User: The target is a GNAT family protein from Yimella.

Target sequence: MSLGVEETATGRLVGDVVLFWHSEKDRSGEVGYIFHPGVRGRGYAGEAVAALLDLGFGGLGLHRIVARINELNEASVRDVERLGFRREARTVESIWFKGGWATMLEYALLEREWAPRSQIPPVR

Starting nanobody, numbered sequentially along the chain: QVQLVESGGGVVQTGDSLMLSCTVSGHIFSRYRMGWFRQTPRKQREFVAAITLSSRMVIYGNSVKGRFTVSRDNAKNMVYLRMNSLKPEDTAVYFCAVGPPRGKGIFRESYAKYWGQGTQVTVSS

Modelled complex:
Amino acid sequence: MSLGVEETATGRLVGDVVLFWHSEKDRSGEVGYIFHPGVRGRGYAGEAVAALLDLGFGGLGLHRIVARINELNEASVRDVERLGFRREARTVESIWFKGGWATMLEYALLEREWAPRSQIPPVR
Amino acid sequence: QVQLVESGGGVVQTGDSLMLSCTVSGHIFSRYRMGWFRQTPRKQREFVAAITLSSRMVIYGNSVKGRFTVSRDNAKNMVYLRMNSLKPEDTAVYFCAVGPPRGKGIFRESYAKYWGQGTQVTVSS
């Protein structure tokens, strides 16, 4: 599923986000995103990914969502870690990208880690 | 309690515009995440668009990108879906949905905290 991201103040497209099914049986998916340099560092990516997590877990019934991030992309690493993703793998020089080998970090989040599966009863 | 009431649906012609409204009762509207979904009798509920908590960004499905706009008015506790260049395939019951504040997912159908009753949009050829 590919989704456009529009900045409300300007009406301009500022990024694209994707949410893939990896396996319907395993209820697993993956998020990816690209934002224009002019809006980076303003929390837009983290906010958009949070909305995708709500859609994937809440709307689509996914159990597990992963993100694959170039280790040199420190901003994206910080964004997903702030959202609670756990690093599960580092795949050394696993992708050829822009004239060089890139090392990818694999992050994952489970539905129960994002949305409560049960709530503590209210205090009387 | 949070209640949602959609309005503004109706019968229109291909190429027309229409604006749907969702009135949200409650004192903490500005803290809630908001989305629009639609459903036809033969398909599962489809994500249409959502506005982020900060209201700085709208996320759209590809089928409506460039044609639909979402906005929210926190002072009036309202969310709007403006639909332009309507097509027969946009014919559906449109629902607004809200979820609790950030940190935990809410847009899953069985866990969505609050939904409206829906409003019918019919686009004639």

Reply: All structures and binding outcomes here are computed predictions, not measurements.

User: The first trial is I59W, in CDR2. Is it predicted to bind more strongly or more weakly than its parent, the starting design?

Reply: More weakly. I59 rests against target L3, whereas the tryptophan variant has no reliable placement on the target. The large ring may not fit there. The parent stays.

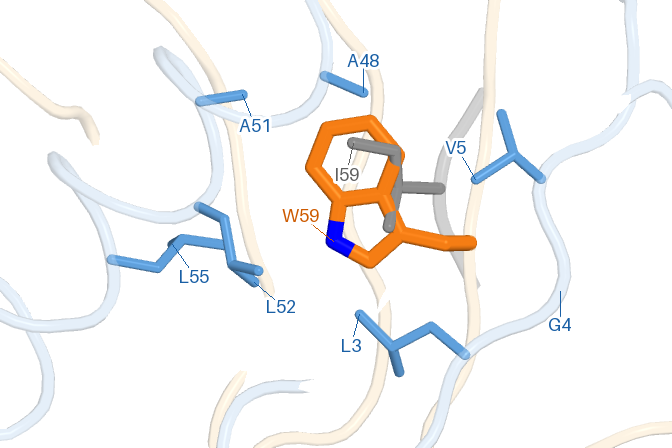
I59W near target L3, V5 and L55, with the old side chain gray, the new one orange and target residues blue. These views use one predicted model apiece and draw its polar contacts as dashes; some don't hold up in repeat predictions, and the text doesn't count them.

User: Does S54E, also in CDR2, help or hurt predicted binding?

Reply: It hurts, so S54 stays. The serine hydrogen-bonds to target E47, and glutamate would put two negative charges together. Repulsion is plausible, though the modelled complex is too uncertain to show it.

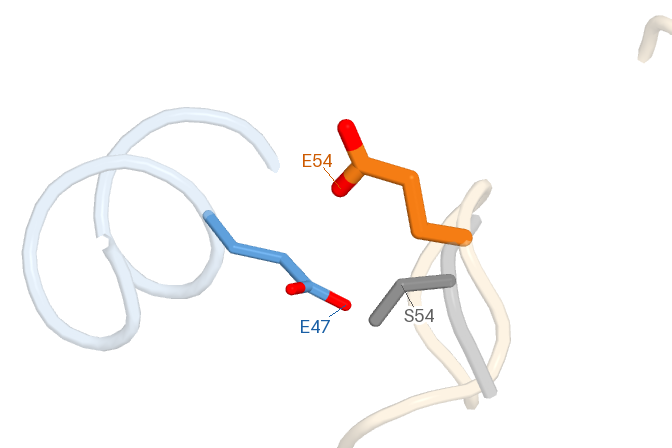
S54E beside target E47.

User: Would you classify M57L, in CDR2, as affinity-enhancing, affinity-reducing or neutral?

Reply: Affinity-enhancing, in the prediction. M57 lies against target V5, Y44, E47 and A48, and leucine keeps all but A48 as the binder shifts. A less flexible hydrophobic side chain may suit this patch. M57L becomes the parent.

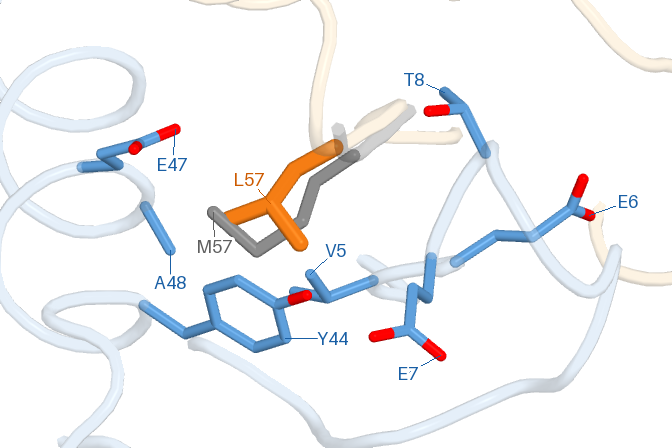
M57L among target V5, Y44, E47 and A48.

User: Is R33D, in CDR1, a stronger or weaker binder than that parent?

Reply: A stronger one, as modelled. R33 forms a salt bridge with target D54, while aspartate touches target A51 and D54, bringing like charges close. That hardly explains a gain, but the binder also moves: its F37 meets target G59 and L60, and its V58 meets target E6. These contacts may outweigh the lost bridge. R33D is carried forward.

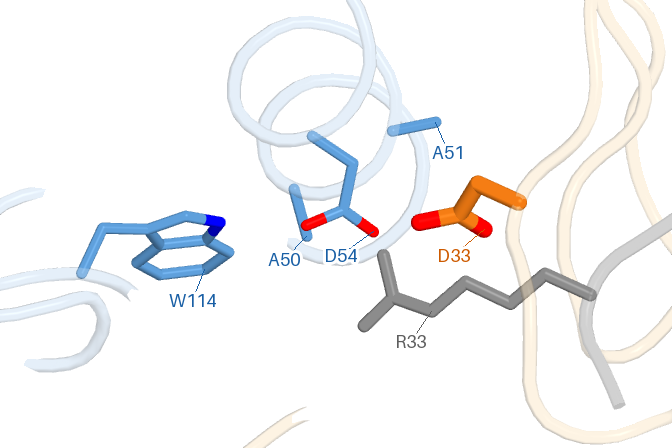
R33D near target A51 and D54.

User: Does A50P/S54P, in CDR2, help or hurt?

Reply: It hurts predicted binding greatly. Position 50 loses its faint contact with target L55, and position 54 its hydrogen bond to target E47. The binder shifts, bringing its L53 against target E47 and A51 but pulling D33 off the target. Proline may distort the loop, though neither replacement can be blamed alone. Both are dropped.

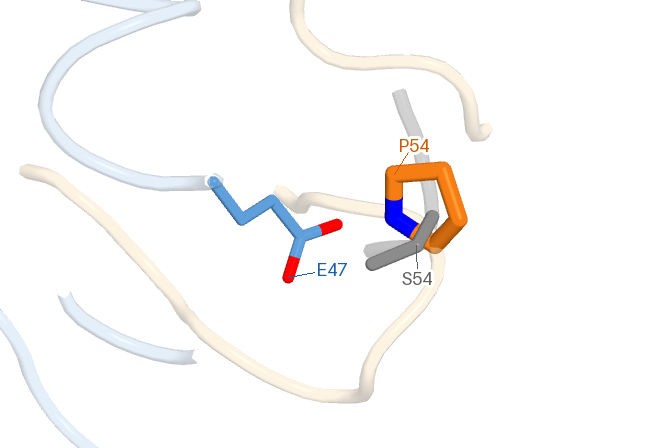
S54P beside target E47.

User: How would you classify D33N?

Reply: Neutral for predicted affinity. Asparagine still touches target A51 and D54, and trades the like-charge pairing for a hydrogen bond to D54. Meanwhile, binder F107 and Y111 lose contact with target A115 and E111, respectively, perhaps offsetting that bond. The parent keeps D33.

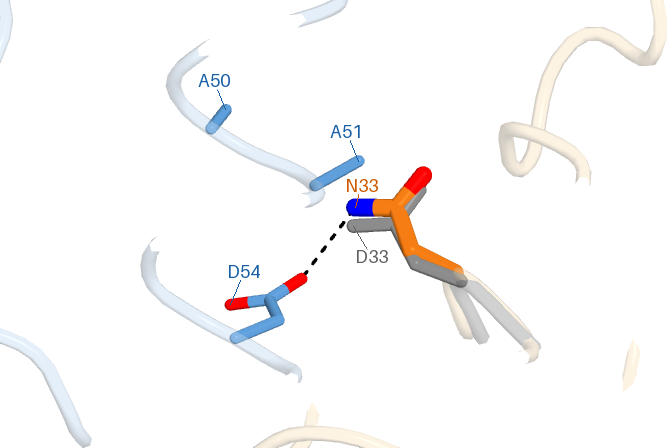
D33N near target A51 and D54.

User: Is K104I, in CDR3, stronger or weaker than the parent?

Reply: Neither; it is predicted to bind about equally. Lysine only grazes target P116, and isoleucine finds no lasting contact. Binder F107 also leaves target A115, apparently at little cost. K104 stays.

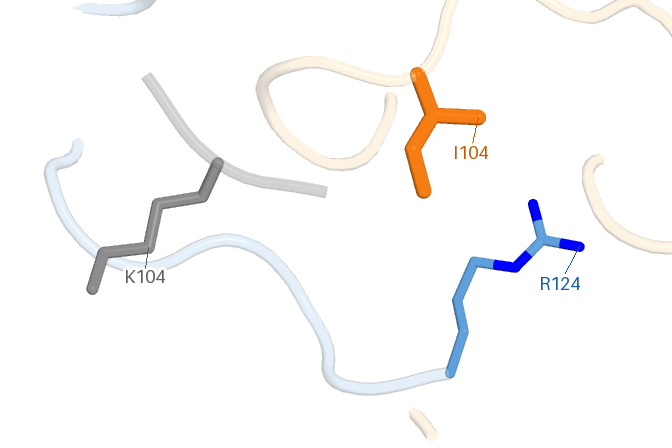
K104I near target R124, with the old binder overlaid on the new pose.

User: Does V58A, in CDR2, help or hurt?

Reply: It helps predicted binding. Alanine gives up valine's packing against target E6 but keeps the hydrogen bond between their backbones, suggesting that the main chain matters most here. Binder F47 gains contact with target M1, while binder F107 loses target A115. The source of the gain is unclear. V58A joins the parent.

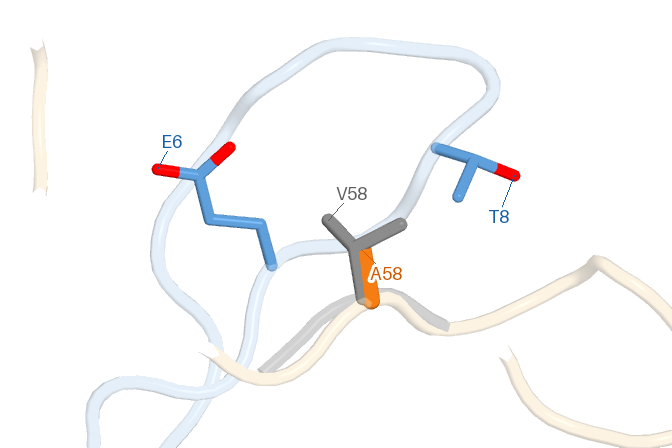
V58A beside target E6 and T8.

User: Is Y111F, in CDR3, affinity-enhancing, affinity-reducing or neutral?

Reply: Affinity-reducing, as computed. Tyrosine leans on target E111, whereas phenylalanine only brushes target G58. Binder Q44 also loses its hydrogen bond to target W21, so removing the hydroxyl may have effects beyond this position. Y111 stays.

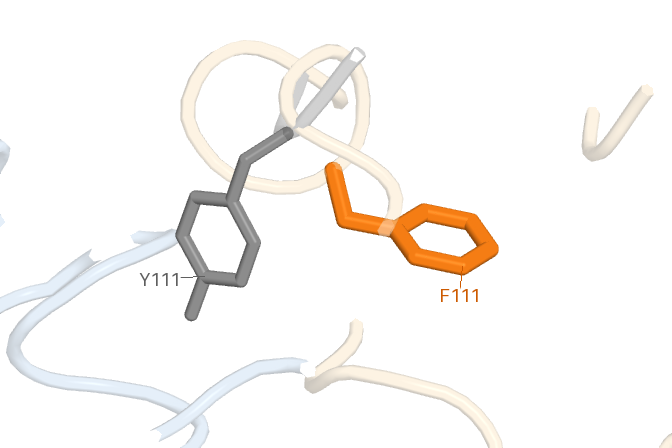
Y111F, with the old binder overlaid on the new pose.

User: Does L57H make a stronger or weaker binder?

Reply: A far weaker one, by prediction. In the parent, L57 nestles among target V5, Y44, E47 and A48. With histidine, no dependable binding arrangement emerges. A polar ring probably suits this largely hydrophobic patch poorly, and L57 is retained.

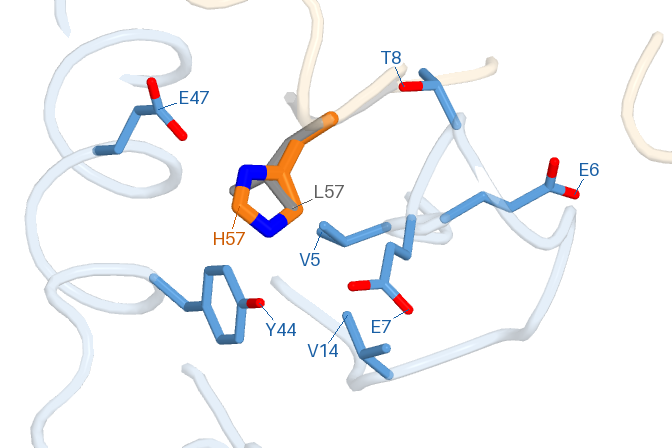
L57H among target V5, Y44 and E47.

User: Does Y111Q/K113P, in CDR3, help or hurt?

Reply: Neither; predicted binding is about the same. Y111's packing against target E111 and K113's light touch on target G58 disappear, and neither new residue makes a stable contact. Binder R45 gains a hydrogen bond to the backbone of target G59, possibly compensating, while binder F47 loses target M1. The pair is not adopted.

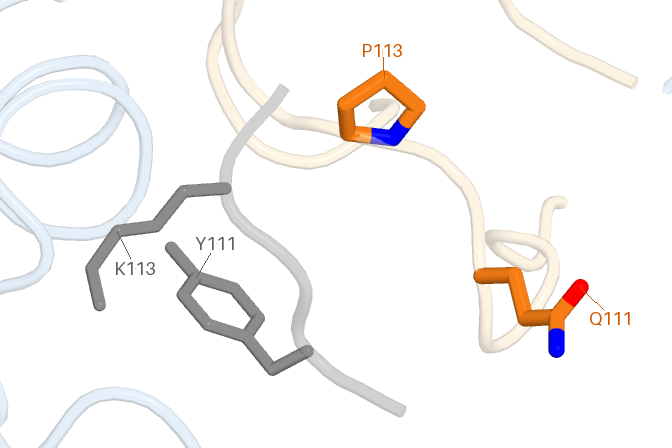
Y111Q/K113P, with the old binder overlaid on the new pose.

User: How would you classify Y111S?

Reply: Affinity-reducing, in the prediction. Serine loses the contact with target E111, and binder Q44 again loses its bond to target W21. Both weaker variants at position 111 share that second loss and the neutral pair does not, so it may matter more than the local packing. The parent stands.

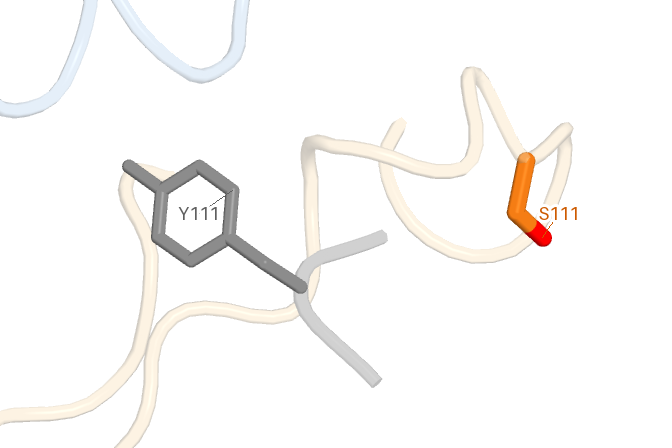
Y111S, with the old binder overlaid on the new pose.

User: Is G99Q, in CDR3, stronger or weaker than the parent?

Reply: Weaker, as modelled. Glycine skims target D54, L55 and G58. Glutamine settles against target D54, but binder P100 loses its own contact there. The polar side chain may displace its neighbor without adding much. G99Q is discarded.

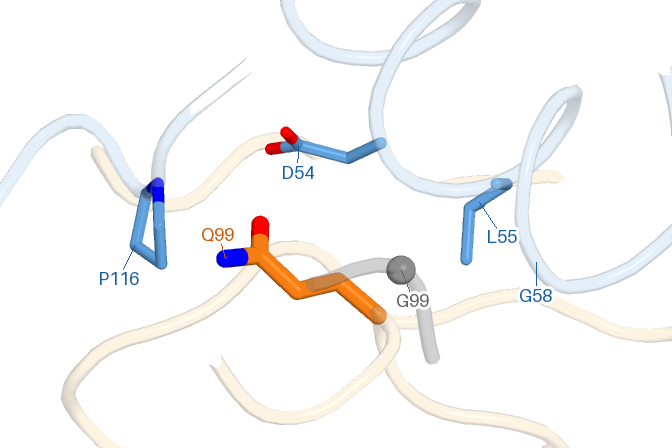
G99Q near target D54, L55 and G58.

User: Does I59L/G99L, spanning CDR2 and CDR3, help or hurt?

Reply: It helps predicted binding. The parent's I59 touches target L3, V5, A48 and L52, while L59 touches L3 and A51. L99 presses against target L55, which glycine only skims. As the binder shifts, its F47 also reaches target L55, its K65 forms a salt bridge with target D16, and its F107 meets target G59. Binder D33 and F37 lose some packing. Better hydrophobic cover of target L55 may explain the gain, but neither replacement is tested alone. Both enter the parent.

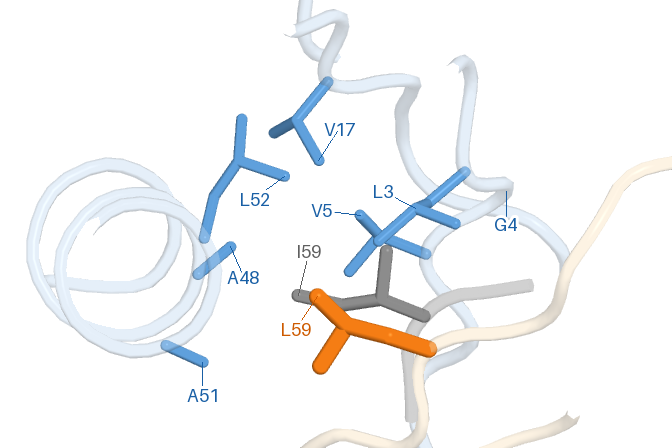
I59L among target L3, V5, A48, A51 and L52.

User: Is L57F affinity-enhancing, affinity-reducing or neutral?

Reply: Strongly affinity-reducing, as computed. Phenylalanine keeps target V5, Y44 and E47, loses A48, and reaches E7 and V14. The binder moves and gains contacts, including a salt bridge from its D33 to target R117. However, its R56 loses a hydrogen bond to the backbone of target R42, and its L59 leaves target L3. The ring may be too bulky to let CDR2 sit well. L57 stays.

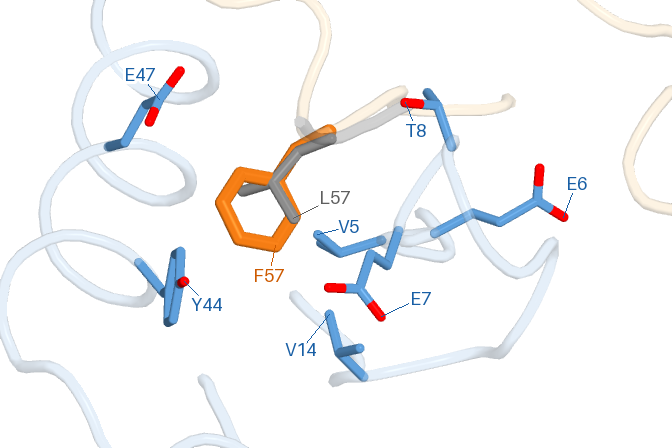
L57F among target V5, E7, V14, Y44 and E47.

User: Which design is best overall?

Reply: R33D/M57L/V58A/I59L/G99L, which is predicted to bind far better than the start and has a confidently modelled interface.

Its sequence: QVQLVESGGGVVQTGDSLMLSCTVSGHIFSRYDMGWFRQTPRKQREFVAAITLSSRLALYGNSVKGRFTVSRDNAKNMVYLRMNSLKPEDTAVYFCAVLPPRGKGIFRESYAKYWGQGTQVTVSS

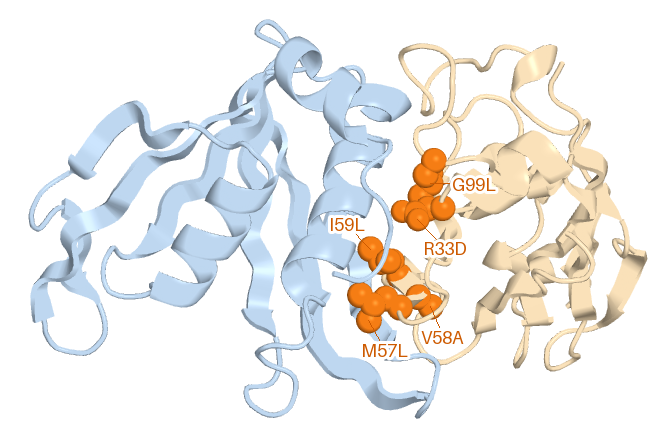
The final complex, with the target pale blue, the binder pale orange and side chains that differ from the start as orange spheres.

User: What does this target want from a binder?

Reply: The predictions favor an interface built around CDR2, with the backbones of binder R56, A58 and Y60 pairing with target T8, E6 and G4. Alanine suffices at binder position 58, and leucine is the best tried at 57. The small hydroxyl side chains of binder T52 and S54 suit target E47.

They also favor hydrophobic cover for target L3 and L55, supplied by binder F37, F47 and the jointly introduced L59 and L99. Binder K65 and K104 add salt bridges to target D16 and E111. At binder position 33, aspartate or asparagine is preferred to arginine despite the lost salt bridge.

The predictions argue against rings at binder position 57, tryptophan at 59, glutamate at 54, paired prolines at 50 and 54, glutamine at 99, and phenylalanine or serine at 111.